A helical glutamate is the most distinctive residue at this site on a NIPSNAP family protein from a Rhodospirillaceae bacterium: the starting antibody Fv meets it with two arginines at once.

Target sequence: MIIDHRTYDFHPGKMKAWIDVYEKYALPLQKKYLGNFIGFFTTEVGPINQVTFMWGFQDAGDRERRRAEMEADPGWAEFARRSSELGALKQQTDKLIRPVSFSPIQ

Starting Fv: VH: QVQLQQSGPRLVRPSQTLSLTCAISGDSASLKGYVWSWIRQSPSRGLEWLGRTFLSSRWSNDYAVSVKSRITVNPDTSRNQFTLQLNSVTPEDTALYYCARRIVGEFGLDIWGQGTLVTVSS VL: QSALTQPASVSGSPGQSITISCTGTSSDIGKYDAVSWYQQHPDKAPKVLLYEVTKRPSGVSSRFSGSKSGNTASLTISGLQAEDQADYHCSSNVNTPEVVFGGGTKLTVL

Folding the sequences together gives this model.
């Protein structure tokens, strides 16, 4: 398994609105096409205008194929438009990571 | 409303290329917004998915592992059709070949072509 | 190349309800709602009856219904009619990129 580990930073006061748009317009598509939702977290201490979330895949090719079909769905363009109109995102960071043998997530 | 019409030769010799065309017709027929697939059916294997083409940021193709080295599926937006080419055929490729479509975001093949029985024989 | 298991045949009398099973794994049936069912009469192309486990396209009789429990999807045909005599195929569209079909079930209406 590989994990698509995403960290998004937001302008102060805009994170909640973005999470609401994500939950309504993006999450249903991601559940449908990506399928292996690991978690979605806000930051309690530290960078408090930040979320971290992760999706699991068999390998990089699996991620590419699943995302290609998801991005072809008209609902994804709708999410992208609404997300862009919010102007909430300050920075996006993405990592592809793998569990080590002693990780409880495998 | 929307119809898939198949065409292509019904007899192909071993080692040659099997080529089939699926033409899309009807009001508002378009290749965009759909996933276009080839499926074949034989008594020994039942229904077997062969491959697909669809438009994301670019045209994407995916093929079954069993035929991946020999298959090409191509969209042709100017003629509103898509094609199957299967190289180096053997008698085991004898089957009833279908094209089919599904709406992106719906996992059912909602429209099928009429089928083309292709015999691979000397 | 069938990864999904269906019974080879089932039978029923007119007016009865029958159920056809489709068993796979967590990765093709259990985890995702991507099972479809197709009806195929002799010398005809398959016709979609259900997709995404329970969804019925416009024009398909409400006598056809679907469910899933664990790694087994089920097609139920209520009020069985003579024209329901056909082959029935399940598929899963989640074993990316491939669509995997079951071996098919011949329904005989007695």
């Amino acid at each position: 398994m590989i994990i698509d580990h995403r960290t998004y930073d937001f302008h102060p006061g805009k994170m909640k609105a973005w999470i609401d748009v994500y939950e309504k317009y993006a999450l249903p598509l991601q559940k449908k096409y990506l399928g292996n939702f690991i978690g979605f977290f806000t930051t309690e201490v530290g960078p408090i205008n930040q979320v971290t979330f992760m999706w699991g895949f068999q390998d990089a090719g699996d991620r590419e194929r699943r995302r290609a079909e998801m991005e072809a769905d008209p609902g994804w363009a709708e999410f992208a438009r609404r997300s862009s109109e919010l102007g909430a995102l300050k920075q996006q960071t993405d990592k592809l990571i793998r569990p080590v043998s002693f990780s409880p997530i495998q | 409303q929307v119809q898939l019409q198949q065409s292509g030769p019904r007899l192909v010799r071993p080692s040659q290329t099997l080529s089939l065309t699926c033409a899309i017709s009807g009001d508002s027929a378009s290749l965009k917004g759909y996933v276009w697939s080839w499926i074949r059916q034989s008594p020994s294997r039942g229904l077997e998915w062969l491959g697909r083409t669809f438009l994301s940021s670019r045209w994407s193709n995916d093929y079954a592992v069993s035929v991946k080295s020999r298959i090409t599926v191509n969209p042709d937006t100017s003629r509103n059709q898509f094609t199957l080419q299967l190289n180096s055929v053997t008698p085991e490729d004898t089957a009833l070949y279908y094209c089919a479509r599904r709406i992106v975001g719906e996992f059912g093949l909602d429209i099928w072509g009429q089928g083309t029985l292709v015999t691979v024989s000397s | 190349q069938s990864a999904l298991t269906q019974p080879a045949s089932v039978s029923g009398s007119p007016g009865q309800s029958i159920t056809i099973s489709c068993t796979g794994t967590s990765s093709d049936i259990g985890k995702y709602d991507a099972v479809s069912w197709y009806q195929q009469h002799p010398d005809k192309a398959p016709k979609v009856l259900l997709y995404e486990v329970t969804k019925r396209p416009s024009g398909v009789s409400s006598r056809f219904s679907g469910s899933k429990s664990g790694n087994t999807a089920s097609l139920t045909i209520s009020g069985l009619q003579a024209e329901d005599q056909a082959d029935y195929h399940c598929s899963s569209n989640v074993n990316t990129p491939e669509v995997v079909f079951g071996g098919g079930t011949k329904l005989t209406v007695l």

All structures and binding effects here are computational estimates that experiments would have to confirm. Binder residues carry a VH or VL label, and all others belong to the target. Numbering runs sequentially along each chain rather than following an antibody scheme.

## Design 1: VL P97W

VL P97W, in CDR-L3, leaves predicted binding about where it is in the starting Fv. Tryptophan rests against target R65 just as proline does. Meanwhile, VL V94 loses its backbone hydrogen bond to R66, VL Y32 leaves G35, and VL K31 approaches the like-charged R66. The extra bulk brings no net gain, so proline stays.

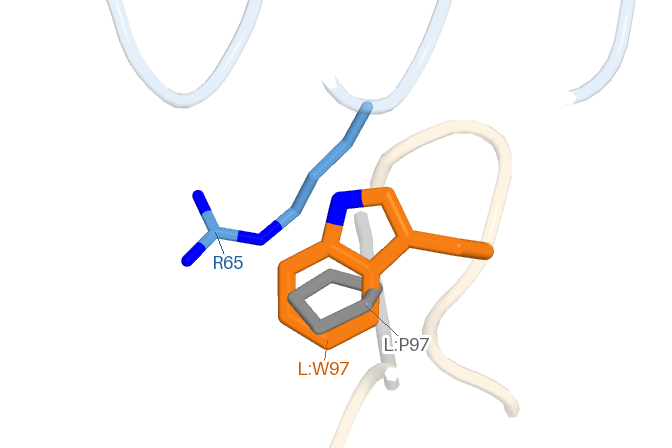
VL P97W beside target R65, with the old side chain in gray, the new one in orange and the target in blue. These views use one predicted model apiece and draw its polar contacts as dashes; a bond that most other predictions lack is treated as absent in the text.

## Design 2: VH R102N

With VH R102N in CDR-H3, the Fv is predicted to bind far more weakly than the start. The arginine forms one of two salt bridges to target E69, and the variant has no reliable bound structure. Asparagine, short and neutral, probably supplies neither the reach nor the charge this carboxylate needs. Arginine is retained.

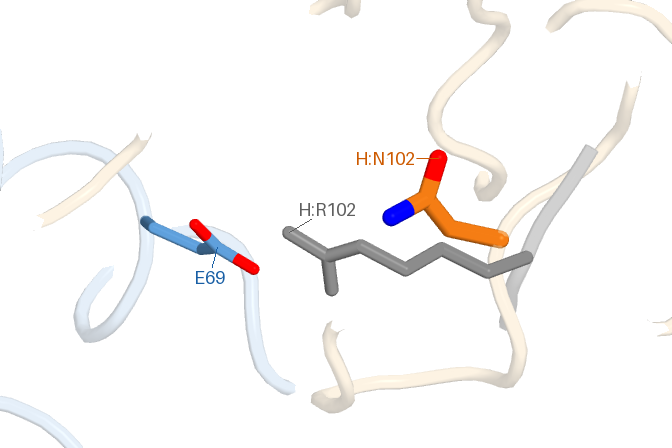
VH R102N near target E69, with the variant superimposed on the earlier design's pose.

## Design 3: VL T96I

The modelled interface improves with VL T96I in CDR-L3. Threonine lies against target R65, whereas isoleucine touches Y33 and E69. A larger, nonpolar side chain plausibly suits the tyrosine ring, enough to outweigh a lost contact between VH V104 and target D73. This becomes the best design so far.

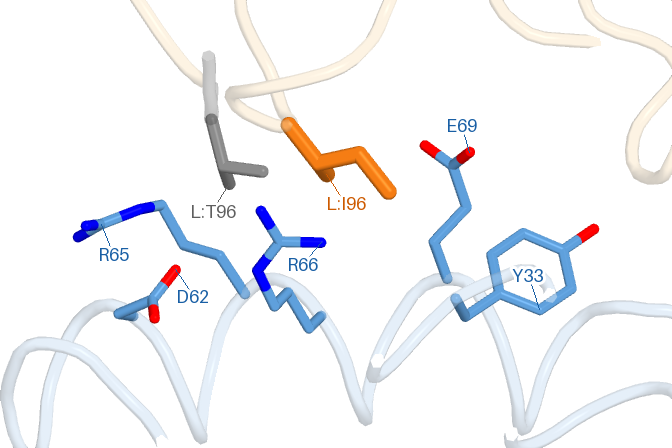
VL T96I among target Y33, D62, R65, R66 and E69.

## Design 4: VH F54R

VH F54R, in CDR-H2, is predicted to be harmful relative to design 3. Phenylalanine covers target A68, E69 and A72, and arginine trades that packing for a salt bridge to E69. The glutamate already has two arginine partners, so a third may not repay uncovering the alanines. VL K55 also moves near target K32, bringing positive charges together. Phenylalanine stays.

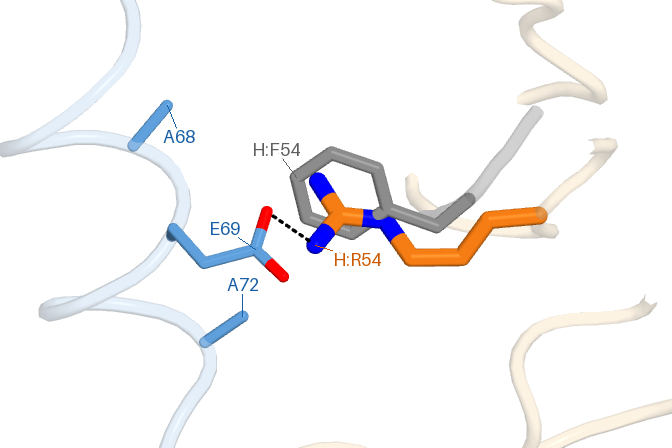
VH F54R against target A68, E69 and A72.

## Design 5: VH F107S

Predicted binding falls sharply with VH F107S in CDR-H3. The phenyl ring sits against target K32 and Y33, and with serine the Fv cannot be placed with confidence. A lysine's hydrocarbon stem and a tyrosine's ring both offer nonpolar surface, which a small polar residue is unlikely to cover. The substitution is dropped.

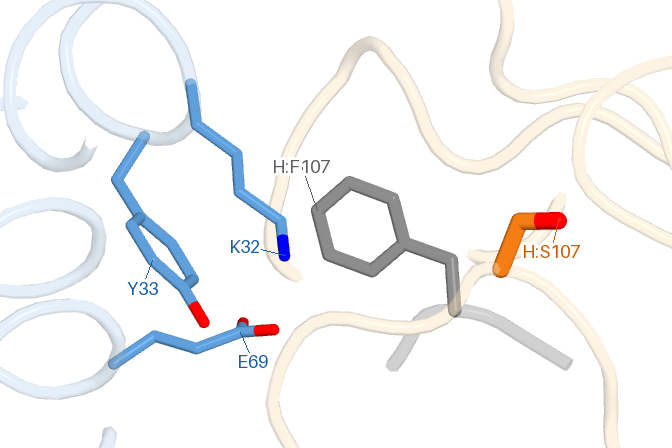
VH F107S with target K32, Y33 and E69.

## Design 6: VH F107D and VL V94E

Combining VH F107D with VL V94E is predicted to be very harmful. Beforehand, VH F107 contacts target K32 and Y33, and the backbone of VL V94, in CDR-L3, hydrogen-bonds to R66. Afterwards, the binding arrangement is uncertain. Losing the ring could be enough, as design 5 suggests, but the two effects cannot be separated. Neither substitution is kept.

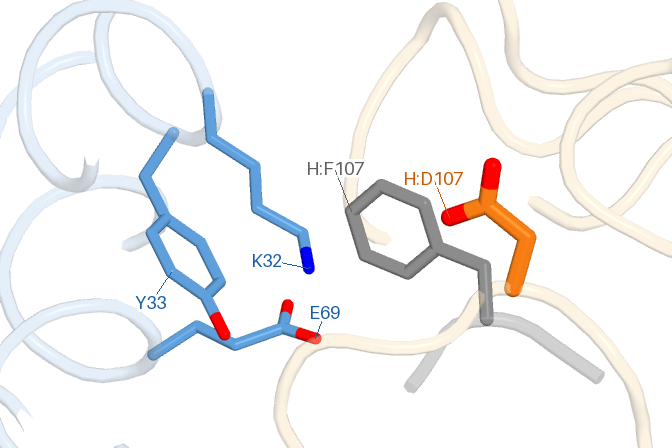
VH F107D near target K32, Y33 and E69.

## Design 7: VH S56F

An Fv carrying VH S56F in CDR-H2 is predicted to bind much more weakly than design 3. Serine only grazes target A68 and A72, and phenylalanine yields no dependable model of the complex. A light contact need not mean spare room: the loop may run too close to the helix for a ring. Serine remains.

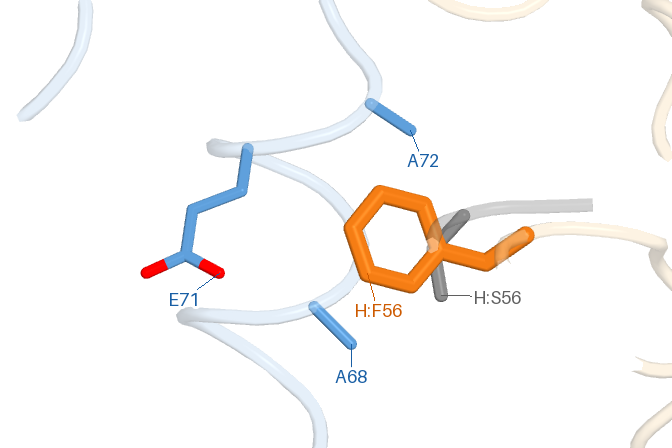
VH S56F alongside target A68, E71 and A72.

## Design 8: VL P97Y

VL P97Y improves the modelled interface greatly. Where proline touches only target R65, tyrosine lies across D62, R65 and R66 and hydrogen-bonds to D62. Tryptophan brings no such gain in design 1, which suggests that the ring's shape and hydroxyl matter more than bulk.

Elsewhere, VH S56 gains a hydrogen bond to the backbone of target A68 and VH V104 regains D73, although VL V94 loses its bond to R66. The best design so far now carries VL T96I and VL P97Y.

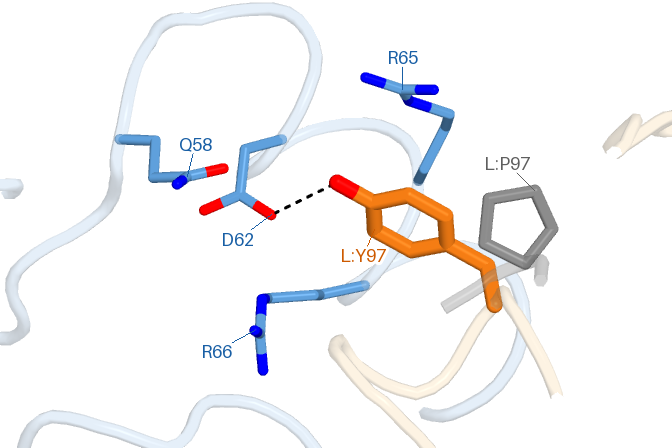
VL P97Y among target Q58, D62, R65 and R66.

## Design 9: VH F107Y

Compared with design 8, the modelled interface deteriorates with VH F107Y. Tyrosine keeps the contact with target K32 but gives up Y33, and a backbone hydrogen bond from VH G105 to E69 disappears. The added hydroxyl seems to fit poorly and may displace the loop, so phenylalanine is kept.

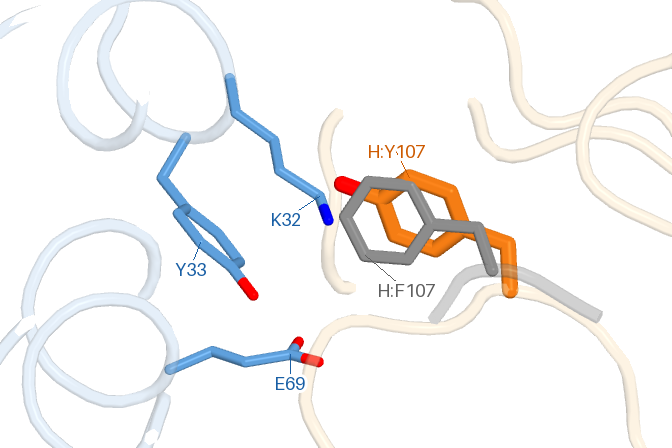
VH F107Y beside target K32, Y33 and E69.

## Design 10: VL E52L

VL E52L, in CDR-L2, is predicted to weaken binding severely. Glutamate forms a salt bridge with target K32, while the leucine variant has no trustworthy placement on the target. Leucine is similar in size but cannot pair with a lysine's charge, which is the likely cause. Glutamate stays.

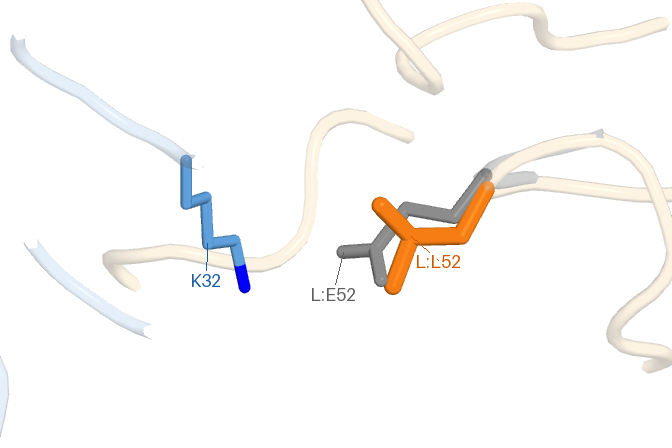
VL E52L near target K32, with the variant overlaid on the earlier design's pose.

## Design 11: VL Y97I

Much weaker binding is predicted for VL Y97I. Isoleucine still touches target R65 and R66 but loses both the packing and the hydrogen bond at D62. The bonds from VH S56 to A68 and VH G105 to E69 also go. Nonpolar contact with the arginines apparently cannot replace what tyrosine does, and design 8 stands.

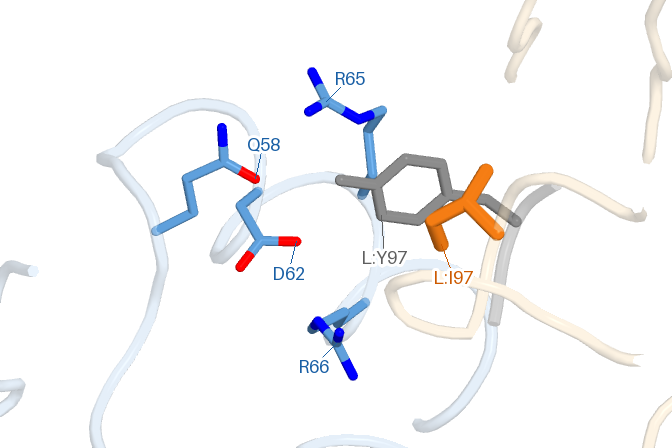
VL Y97I with target Q58, D62, R65 and R66.

## Design 12: VH K32S

VH K32S, in CDR-H1, is predicted to be harmless but brings no clear benefit. Neither lysine nor serine makes a lasting contact with the target, which probably explains why removing a charge matters so little here. The substitution is not carried forward.

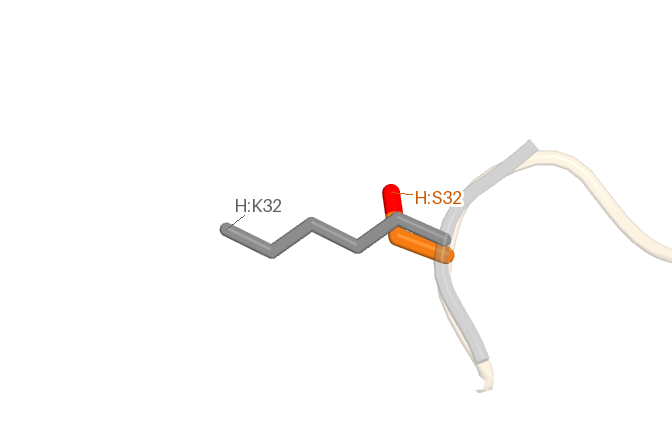
VH K32S, with no target residue close enough to be drawn.

## Design 13: VL Y97W

The modelled interface deteriorates markedly with VL Y97W. Tryptophan lies against target D62 and R65 but lacks tyrosine's hydrogen bond to D62 and its contact with R66. As in design 1, VL K31 approaches the like-charged R66, and the bonds from VH S56 to A68 and VH G105 to E69 are lost too. A new salt bridge between VH D62 and target R65 evidently does not compensate, so tyrosine remains.

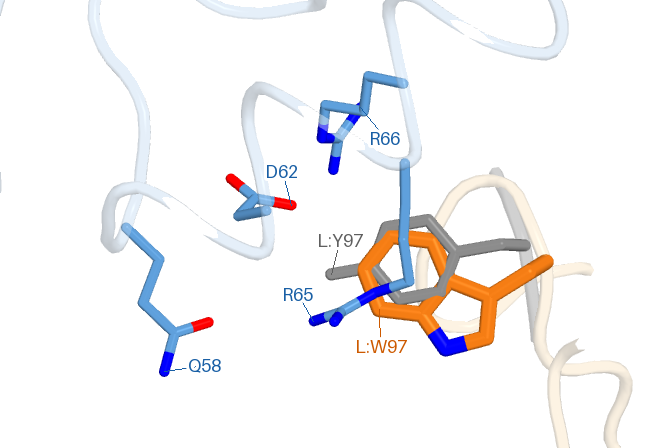
VL Y97W beside target Q58, D62, R65 and R66.

## Design 14: VL I96V

Predicted binding is essentially unchanged by VL I96V. Valine preserves isoleucine's contact with target Y33 and adds R66. Target R65 gains a salt bridge from VH D62 and a hydrogen bond from VL Y97, while VH S56 loses its bond to A68. Either branched nonpolar residue appears adequate, and the best design so far keeps isoleucine.

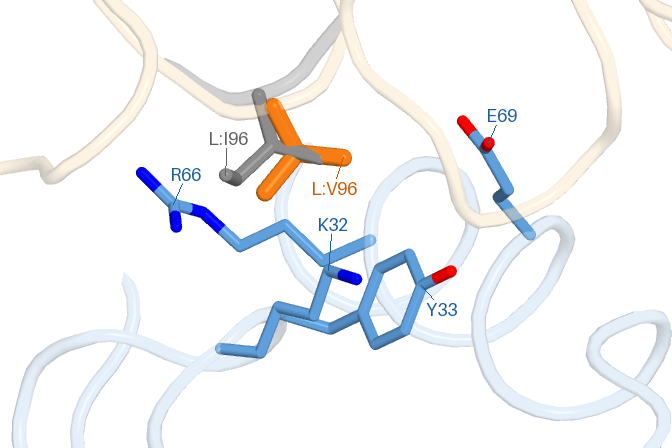
VL I96V among target K32, Y33, R66 and E69.

## Design 15: VH S56Y

VH S56Y is predicted to be strongly harmful. Tyrosine touches target A68, E71 and A72 and hydrogen-bonds to E71, but serine's bond to the A68 backbone is gone. VH G105 also loses its bond to E69, and VL Y97 leaves R66. Together with design 7, this suggests that a ring here disturbs the wider fit even when it finds local contacts. Serine is retained.

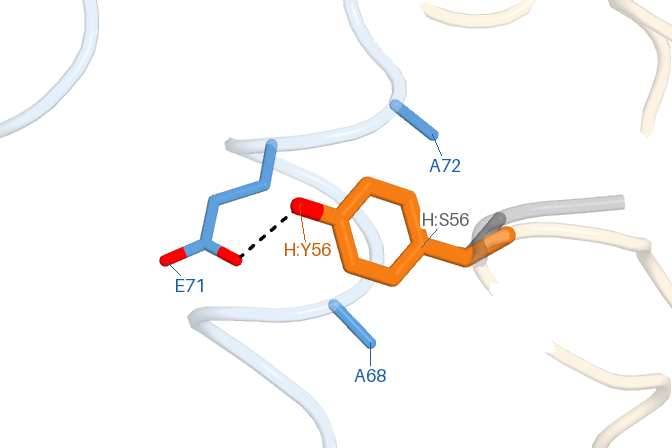
VH S56Y against target A68, E71 and A72.

## Design 16: VH S57K and VH V104I

With VH S57K and VH V104I together, the Fv is predicted to bind more tightly than design 8. In CDR-H2, a serine with no stable target contact becomes a lysine that forms a salt bridge with E71. In CDR-H3, isoleucine covers target A72 and D73, as valine does. The charge pair, fuller packing or both could be responsible, since neither substitution is tested alone. Both are carried forward.

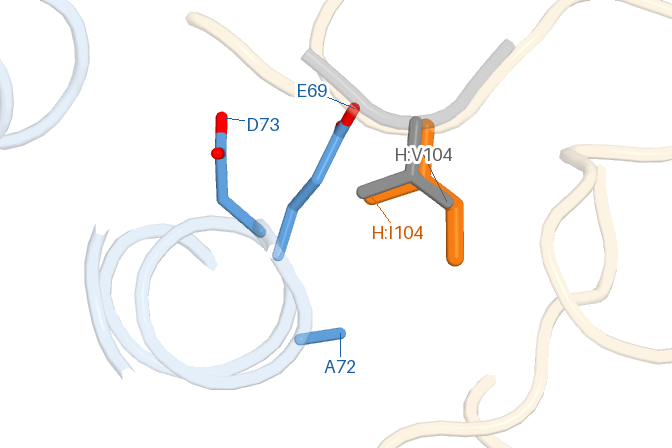
VH V104I near target E69, A72 and D73.

## Design 17: VH R52Y

VH R52Y, in CDR-H2, is predicted to bind far more weakly than design 16. It removes a salt bridge to target E69, and no convincing bound arrangement emerges. As with VH R102N, the likely reading is that a neutral residue cannot stand in for either arginine at this glutamate. Arginine stays.

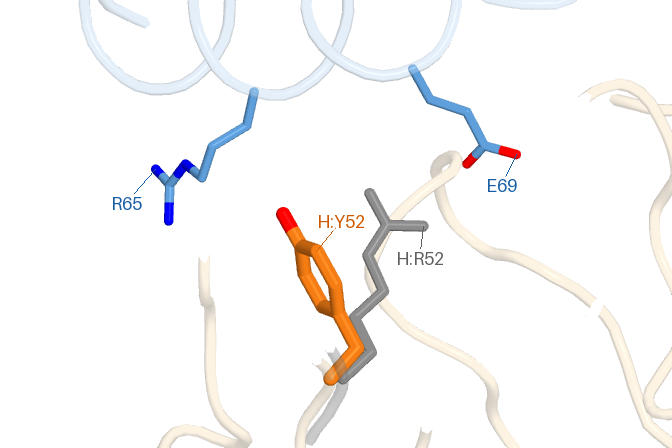
VH R52Y near target R65 and E69, with the variant placed on the earlier design's pose.

## What this target wants

Design 16 is the best overall, combining VH S57K, VH V104I, VL T96I and VL P97Y. Its interface is modelled with confidence, and it is predicted to bind far more tightly than the start.

Final Fv: VH: QVQLQQSGPRLVRPSQTLSLTCAISGDSASLKGYVWSWIRQSPSRGLEWLGRTFLSKRWSNDYAVSVKSRITVNPDTSRNQFTLQLNSVTPEDTALYYCARRIIGEFGLDIWGQGTLVTVSS VL: QSALTQPASVSGSPGQSITISCTGTSSDIGKYDAVSWYQQHPDKAPKVLLYEVTKRPSGVSSRFSGSKSGNTASLTISGLQAEDQADYHCSSNVNIYEVVFGGGTKLTVL

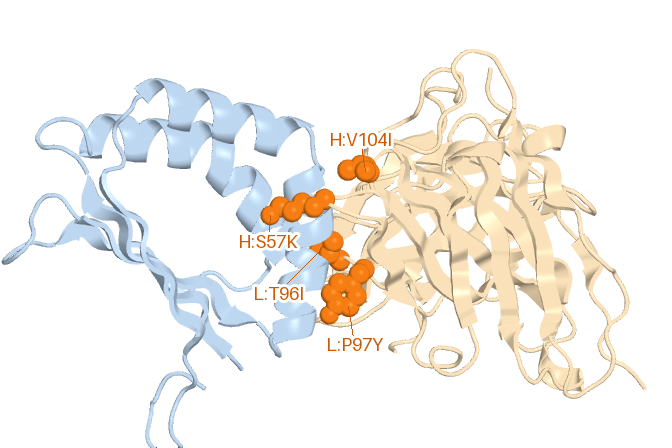
The whole final complex, with the target in pale blue, the binder in pale orange and side chains that differ from the start as orange spheres.

The predictions favor matched charges: arginines at VH 52 and VH 102 for target E69, and glutamate at VL 52 for K32. Around these, they favor nonpolar cover, with phenylalanine at VH 107 over K32 and Y33, phenylalanine at VH 54 over A68 and E69, and isoleucine or valine at VL 96 against Y33.

Tyrosine is the preferred residue among those tried at VL 97, where it spans target R65 and R66 and hydrogen-bonds to D62. VH 56 does best as a small serine that can bond to the helix backbone. Lysine at VH 57 and isoleucine at VH 104 are supported as a pair.

The models argue against neutralizing the partners of target E69 and K32, putting a ring at VH 56, or making either phenylalanine more polar. A new salt bridge or hydrogen bond is not enough if it costs the packing and backbone bonds already in place.